The target is the HICA protein.

Target sequence: MTVFKSRKVVSSLKRKGFVEEPRDHMTYTLCDEDGKLTTIWTKVSHNGQDINKYLIKQMSNQTRLSKEDFEDLINCPLSKEMYYKKLRDKGLL

Starting nanobody, numbered sequentially along its chain: QVQLVESGGGSAQPGGSLRLSCAVSGSIDNAYFIGWFRQAPGKQRELVARIFVSSGSTNYADSVKGRFTISRDNGWNTVYLQSNSLKPEDSAVYYCNVARQDPETGTNYFYWGQGTQVTVSS

Computed backbone of the complex, before any changes:
């Protein structure tokens, strides 16, 4: 089962259009193609814990992706442009 | 179970001000943030300002920084948006919202008010 290092997830989210906001948790909100913050957001704990299968499922739901597509978002096969297209196809952008 | 009712919208001239209010009734348990989004015709809703419930920290869209101020009363019964130096680009329906996260599944969901129209003449 896939486990991600927190730093990899954070780095990938920022490359794929999410804007970081440090609060109680690190909050990541998706920015659209016009630079506007959307309703799509996820969070990562400050403690640097690994992102296990449970958290992967939660984050995939929060980013509106299947688990497999979320893993591809983090591992890079799913580009920012492909992610935006999936969201537009779902009517979320 | 939360209900949100916006008020204070209306017409303004460029450079003017409006104070938006959101009456919040019901429980805000598990609320992550409470804030304001806006939607212009043909556009998606965009964040304007929000307050993170746990920390009290605020977050603003770049387009409104320095012009808009979000605030709330101590009991979270009312959330305000003081909207100064208004521009025609600020014209939109403004929605109060509560963002919650299910503590067991992590599912994000939003509750919305009915919206209040802000129109800034060009």

Every structure and binding change here is computed rather than measured.

## Trial 1

Problem: True or false: the Asn108His variant would outperform the starting design in predicted binding.

Solution: False, it is predicted to underperform badly. Asn108, in the binder's CDR3 loop, hydrogen-bonds to the backbone of target Trp41 and lies against that residue and Gln62. With histidine, no reliable binding pose emerges, perhaps because a ring cannot reproduce the small amide's fit. The starting sequence remains the working design.

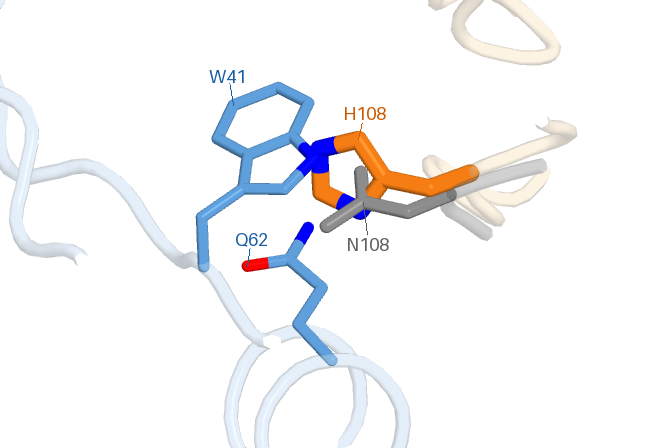
Asn108His overlaid on the earlier pose near target Trp41 and Gln62, with the old side chain gray, the new one orange and target residues blue. Here and below, any dashes link polar atoms that lie close in one sampled model; only those that persist from model to model count as bonds in the text.

## Trial 2

Problem: Would Tyr32Thr + Ser55Asn change predicted binding?

Solution: Yes, it becomes much weaker, and both mutations are dropped. Tyr32 in CDR1 hydrogen-bonds to target Thr27 and covers Trp41 and Lys43, while Ser55 in CDR2 only grazes target Arg23 and Asp24. The variant's placement is uncertain. Threonine may be too short to replace tyrosine, but neither mutation is tested alone.

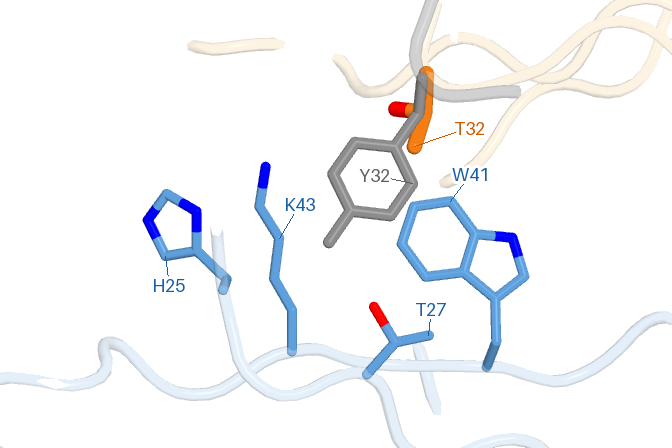
Tyr32Thr beside target His25, Thr27, Trp41 and Lys43.

## Trial 3

Problem: Consider Ser57Ile + Asn108Asp. Does it raise, lower or preserve predicted binding?

Solution: It lowers it sharply, leaving no dependable pose, so the working design stands. Ser57 in CDR2 rests against target Arg23. Aspartate keeps the shape of Asn108 but cannot donate a hydrogen bond, which could matter at the target's Trp41 backbone. The bulkier isoleucine may also contribute.

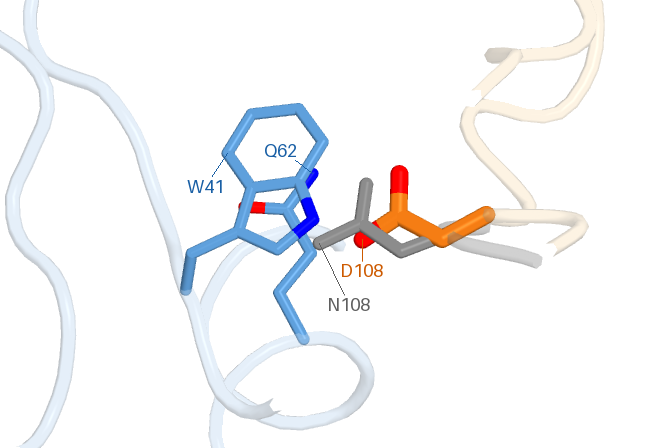
Asn108Asp overlaid near target Trp41 and Gln62.

## Trial 4

Problem: Could Gln101Tyr give the binder a tighter hold on the target?

Solution: No, the predicted hold is far looser, and glutamine stays. Gln101 in CDR3 lies against target Trp41 and hydrogen-bonds to Lys43. The tyrosine variant cannot be placed with confidence, suggesting that a rigid ring fits poorly where a slender, flexible chain sits.

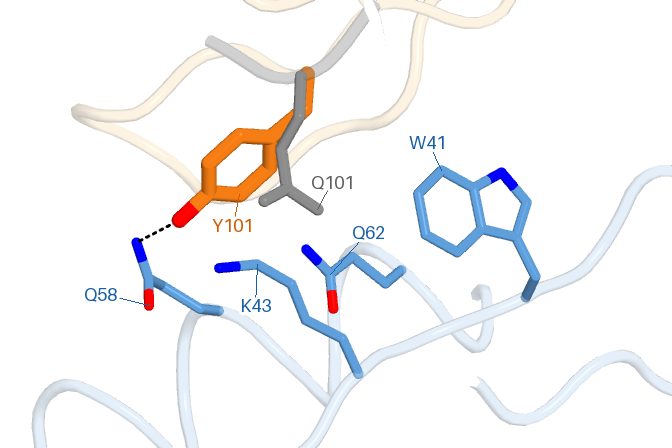
Gln101Tyr among target Trp41, Lys43, Gln58 and Gln62.

## Trial 5

Problem: True or false: Phe52Leu + Ser54Gly + Gly106Leu would outperform the working design in predicted binding.

Solution: False, it falls far behind and is discarded. In CDR2, Phe52 leans on target Arg23 and Ser54 hydrogen-bonds to target Asp24. In CDR3, the Gly106 backbone bonds to target Gln62. Losing the serine hydroxyl or crowding the glycine site could each explain why no convincing pose remains.

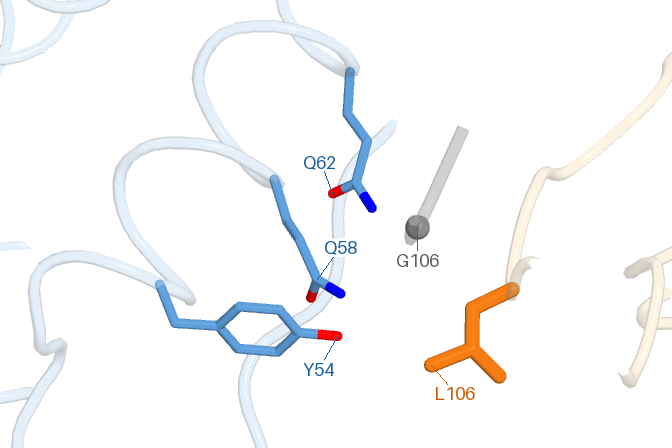
Gly106Leu overlaid near target Tyr54, Gln58 and Gln62.

## Trial 6

Problem: Would Tyr32Pro + Phe52Ile leave the binder holding the target any differently?

Solution: Yes, far more weakly in the prediction, and neither is kept. The pair removes the rings that meet target Trp41 and Arg23, and the binding arrangement becomes unclear. Proline also restricts the CDR1 backbone and offers no polar side chain, though its share of the loss is unknown.

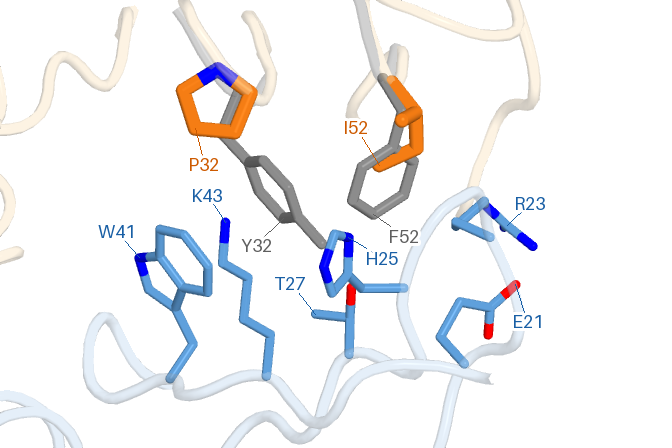
Tyr32Pro + Phe52Ile overlaid near target Glu21, Arg23, His25, Thr27, Trp41 and Lys43.

## Trial 7

Problem: Consider Phe52Thr + Ser54Arg. Does predicted binding rise, fall or hold?

Solution: It falls steeply, and the working design is unchanged. Arginine might seem a natural partner for target Asp24, but it is much longer than the serine bonded there and brings positive charge near target Arg23. With Phe52 also replaced and no trustworthy pose, the cause stays open.

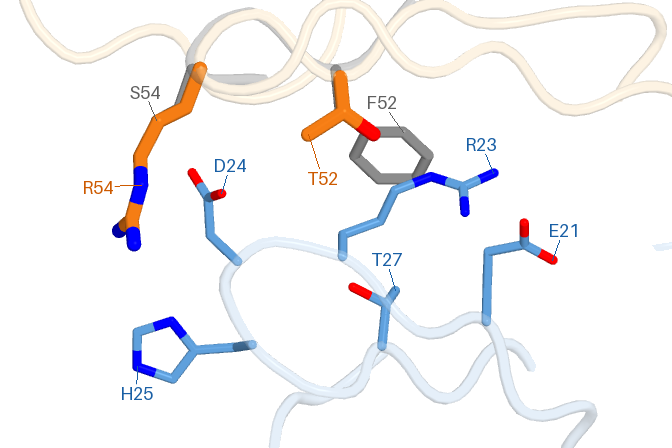
Phe52Thr + Ser54Arg overlaid near target Glu21, Arg23, Asp24, His25 and Thr27.

## Trial 8

Problem: Could Phe52Val + Ser54Met + Phe110Leu tighten the binder's hold?

Solution: No, a much looser hold is predicted, and all three are set aside. Methionine cannot replace serine's hydrogen bond to target Asp24. Gone too are the rings of Phe52, against target Arg23, and CDR3's Phe110, against target Thr39 and Trp41. The variant has no settled pose to distinguish these effects.

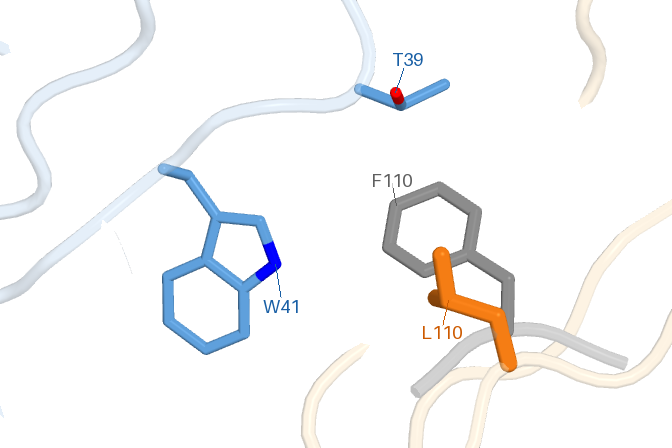
Phe110Leu overlaid near target Thr39 and Trp41.

## Trial 9

Problem: True or false: Tyr32Gln + Asn59Thr + Arg100Leu would outperform the working design in predicted binding.

Solution: True, it comes out ahead and becomes the working design. Gln32 gives up tyrosine's bond to target Thr27, but still lies against Trp41 and now hydrogen-bonds to Lys43. Thr59 in CDR2 turns simple contact with target Glu21 into a hydrogen bond. Leu100 in CDR3 brushes target Trp41, where arginine made no lasting contact.

The binder's Phe33 also reaches target Thr27. Meanwhile Phe52 leaves target Arg23, Ser54 loses its bond to target Asp24, and framework Leu47 loses its backbone bond to target Leu37. The new polar pairings may outweigh these losses, but the credit belongs to the set.

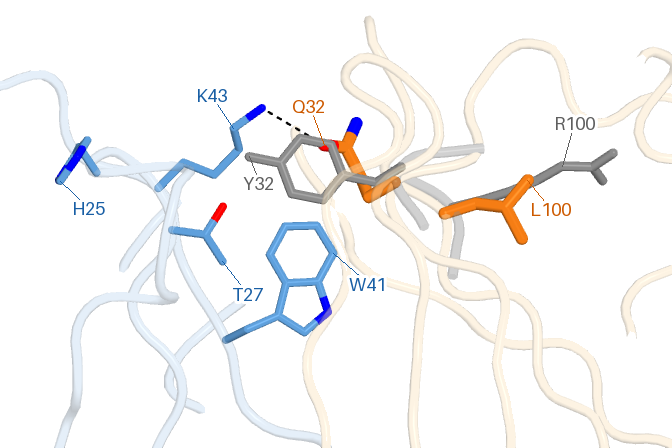
Tyr32Gln + Arg100Leu with target His25, Thr27, Trp41 and Lys43.

## Trial 10

Problem: Would Phe52Ile + Gly106Arg + Asn108Arg alter predicted binding?

Solution: Yes, it weakens greatly, and none is adopted. Phe52 now sits against target Glu21, Asp24 and Thr27, while Gly106 and Asn108 both meet target Gln62. Long, charged arginines could overcrowd that CDR3 contact, although the lack of a credible pose leaves this a guess.

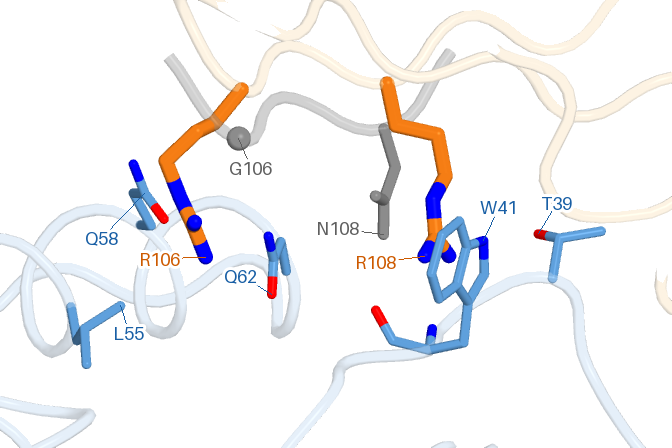
Asn108Arg + Gly106Arg overlaid near target Thr39, Trp41, Leu55, Gln58 and Gln62.

## Trial 11

Problem: Consider Thr59Val + Ala99Ile. Does it raise, lower or preserve predicted binding?

Solution: It lowers it greatly, with no reliable pose, and the pair is dropped. Valine resembles threonine but lacks the hydroxyl that bonds to target Glu21. Isoleucine adds bulk in CDR3 where Ala99 just reaches target Trp41. Either change could be responsible.

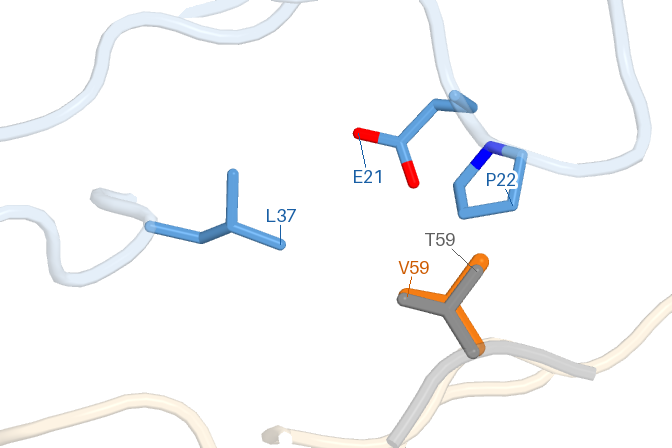
Thr59Val beside target Glu21, Pro22 and Leu37.

## Trial 12

Problem: Could Gln32Leu give the binder a tighter hold?

Solution: No, the modelled hold is far looser, so Gln32 stays. Leucine could in principle cover target Trp41, but it cannot make glutamine's hydrogen bond to target Lys43, and the pose becomes doubtful. Position 32 seems to need a polar group with reach, which tyrosine and glutamine have and threonine, proline and leucine lack.

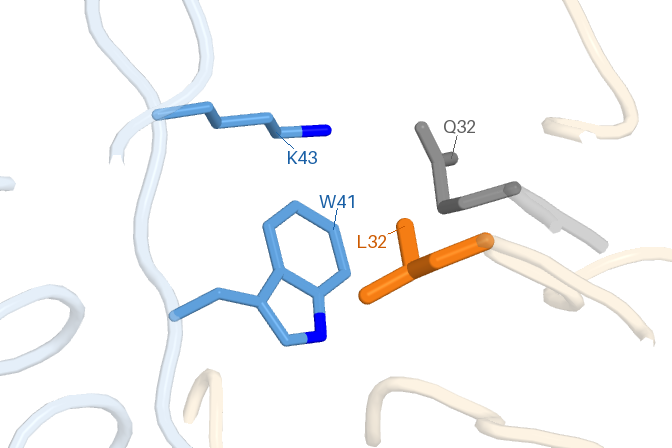
Gln32Leu beside target Trp41 and Lys43.

## Trial 13

Problem: True or false: Phe33Arg + Phe52Leu + Gly106Tyr would beat the working design in predicted binding.

Solution: False, it does far worse and is discarded. Phe33 in CDR1 rests on target Thr27 and Trp41, and arginine puts a charge in place of that nonpolar ring. Leucine trims the contact near target Asp24, and tyrosine adds bulk near target Gln62. No clear pose survives to show which matters most.

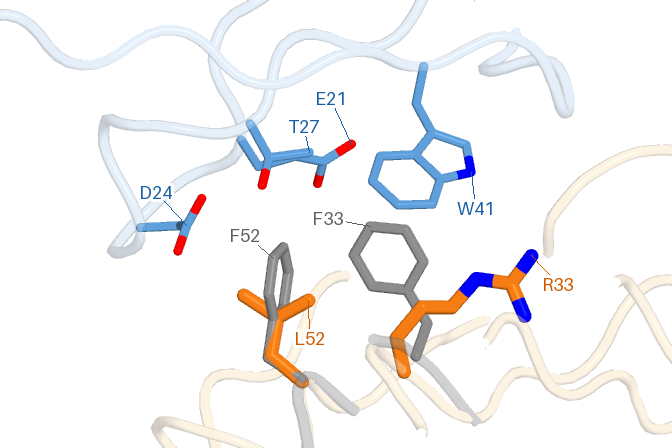
Phe33Arg + Phe52Leu overlaid near target Glu21, Asp24, Thr27 and Trp41.

## Trial 14

Problem: Would Ser57Lys + Leu100Arg + Gln101Tyr make any difference to predicted binding?

Solution: Yes, it is much weaker, and the working design stands. Lysine brings positive charge where Ser57 skims target Arg23, while the other mutations replace residues beside target Trp41. The variant's position is unresolved. Gln101Tyr was damaging alone in trial 4, so it may suffice to explain the loss.

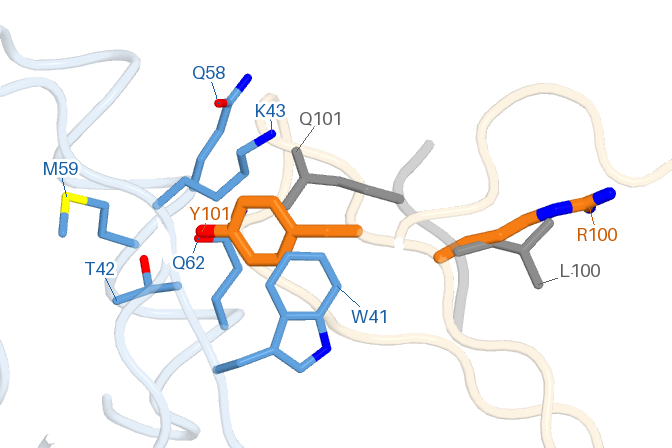
Gln101Tyr + Leu100Arg overlaid near target Trp41, Thr42, Lys43, Gln58, Met59 and Gln62.

## Trial 15

Problem: Consider Gly106Arg alone. Does predicted binding rise, fall or hold?

Solution: It falls sharply, no dependable pose is found, and glycine stays. Gly106 bonds through its backbone to Gln62 on a target helix. That approach may need glycine's small size or backbone freedom, which would also fit the losses in variants carrying leucine or tyrosine here.

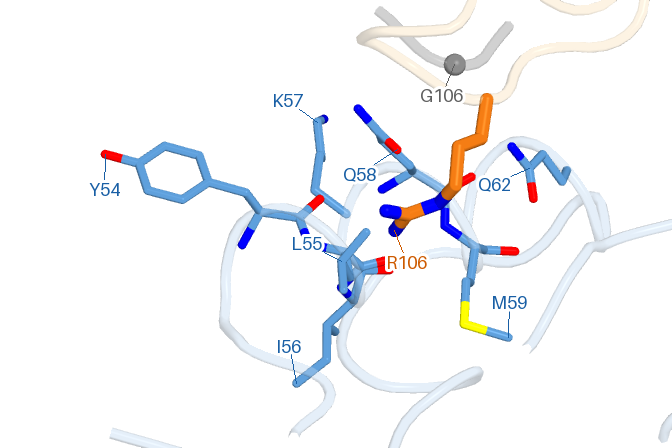
Gly106Arg overlaid near target Tyr54 through Met59 and Gln62.

## Trial 16

Problem: Could Asn108Tyr strengthen the binder's grip?

Solution: No, the predicted grip is far weaker, and asparagine is retained. Tyrosine might be expected to stack on target Trp41, yet the variant finds no convincing placement. Together with the histidine, aspartate and arginine variants, this suggests that bonding to the target's Trp41 backbone calls for a compact, neutral amide.

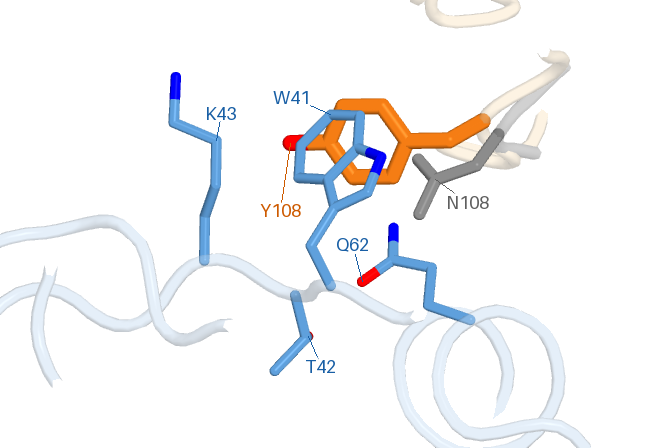
Asn108Tyr overlaid near target Trp41, Thr42, Lys43 and Gln62.

## Trial 17

Problem: True or false: Leu100Tyr + Phe110Asp would outperform the working design in predicted binding.

Solution: True, and both mutations enter the working design. Tyr100 only brushes target Trp41, as leucine did. Asp110 trades phenylalanine's packing against target Thr39 for glancing contact with Thr39 and Arg64. In the framework, Phe37 gains contact with target Thr38, and Leu47 recovers its backbone bond to target Leu37.

Aspartate's charge may complement target Arg64, but no salt bridge appears. The mutated residues' own contacts do little to explain the gain.

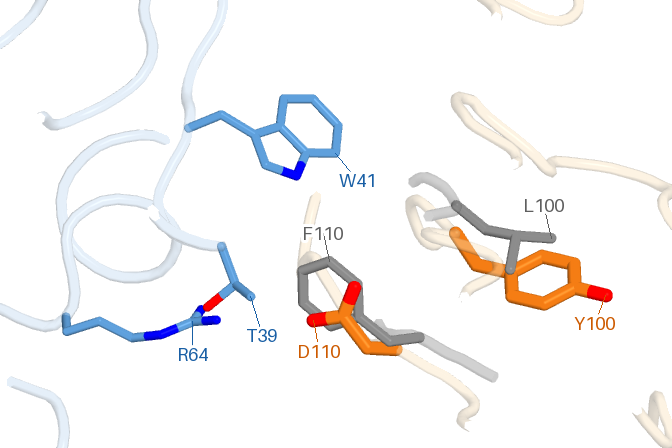
Phe110Asp + Leu100Tyr with target Thr39, Trp41 and Arg64.

## Trial 18

Problem: Would Phe52Asn leave the binder holding the target any differently?

Solution: Yes, more strongly in the prediction, and it is carried forward. Phenylalanine lies against target Glu21, Asp24 and Thr27, whereas asparagine hydrogen-bonds to Asp24. The binder's Gln32 and Ser54 now bond to that aspartate too, and Phe33 reaches target Glu21. Framework residues Phe37, Gln44 and Glu46 lose packing against target Thr38, Leu93 and Lys36, respectively.

A small hydrogen-bond donor probably suits this acidic patch better than a nonpolar ring. Threonine could also donate at position 52, but it is shaped differently and was tried only alongside Ser54Arg.

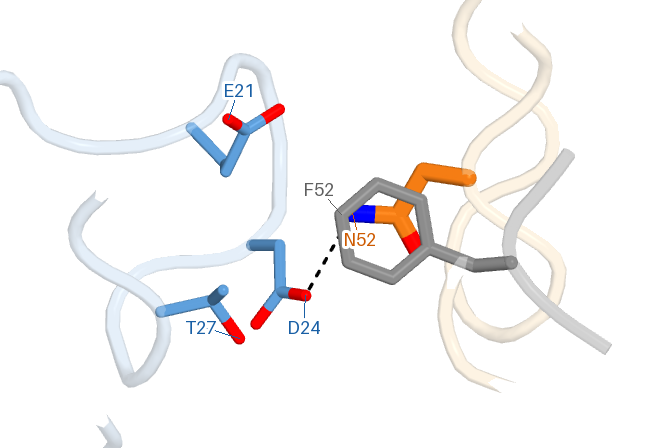
Phe52Asn beside target Glu21, Asp24 and Thr27.

## Trial 19

Problem: Consider Phe33Tyr. Does it raise, lower or preserve predicted binding?

Solution: It lowers it, so phenylalanine stays. Tyrosine keeps contact with target Trp41 and hydrogen-bonds to Thr27, but no longer rests on Glu21. The binder's Gln32 and Ser54 lose their bonds to target Asp24, and Ser55 loses its packing on target Arg23, although framework residues 44, 46 and 47 regain contacts. The added hydroxyl seems to gain its bond at the expense of the network around target Asp24.

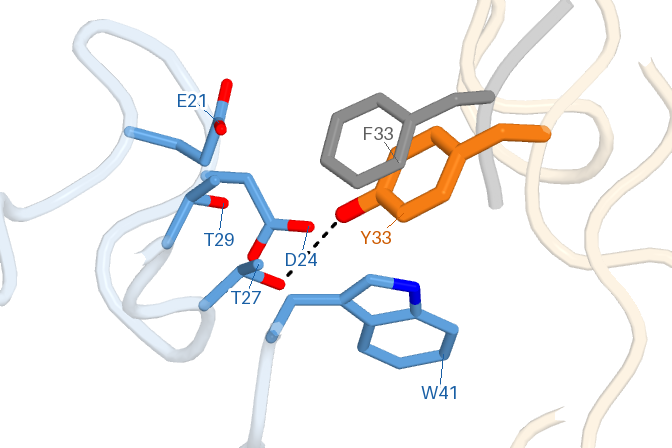
Phe33Tyr among target Glu21, Asp24, Thr27, Thr29 and Trp41.

## What the target wants

The best design is that of trial 18, carrying Tyr32Gln + Phe52Asn + Asn59Thr + Arg100Tyr + Phe110Asp. It has a confidently modelled interface and is predicted to bind far better than the start.

Final sequence: QVQLVESGGGSAQPGGSLRLSCAVSGSIDNAQFIGWFRQAPGKQRELVARINVSSGSTTYADSVKGRFTISRDNGWNTVYLQSNSLKPEDSAVYYCNVAYQDPETGTNYDYWGQGTQVTVSS

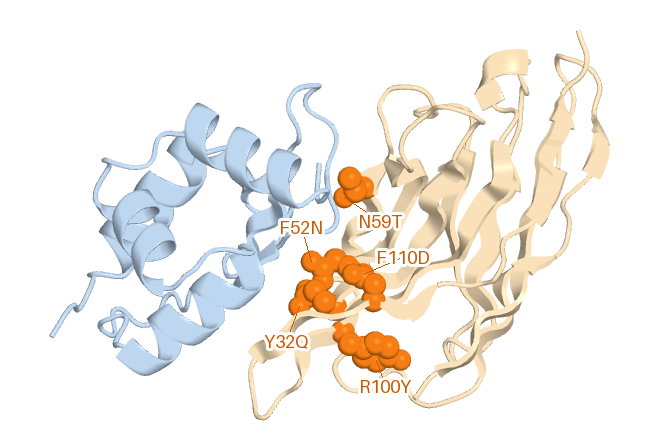
The final complex, with the target pale blue, the binder pale orange and side chains that differ from the start as orange spheres.

The predictions favor a close fit around Trp41, on a target strand, supplied by the binder's Gln32, Phe33, Ala99, Gln101 and Asn108. Position 33 does best with a nonpolar ring, 101 with a flexible amide, and 108 with a compact amide that reaches the target backbone. Beside this, CDR3 bonds through the backbone of residues 104 to 106 to target Tyr54, Gln58 and Gln62, with glycine preferred at 106.

At the target's Glu21 to Asp24 loop, the predictions favor polar partners. The binder's Gln32, Asn52 and Ser54 converge on target Asp24, with Gln32 also reaching target Lys43, and Arg50 forms a salt bridge with target Glu21. The framework adds Phe37 and Trp112 against target Thr39, Leu47 against target Leu37, and Glu46 paired with target Lys36, though none of these is varied. Thr59, Tyr100 and Asp110 arrive in groups and make no firm final contacts, so their individual value is uncertain.

The predictions argue against added bulk at binder positions 101, 106 and 108, a nonpolar side chain at 32, and an extra hydroxyl at 33 that disturbs the bonds to target Asp24.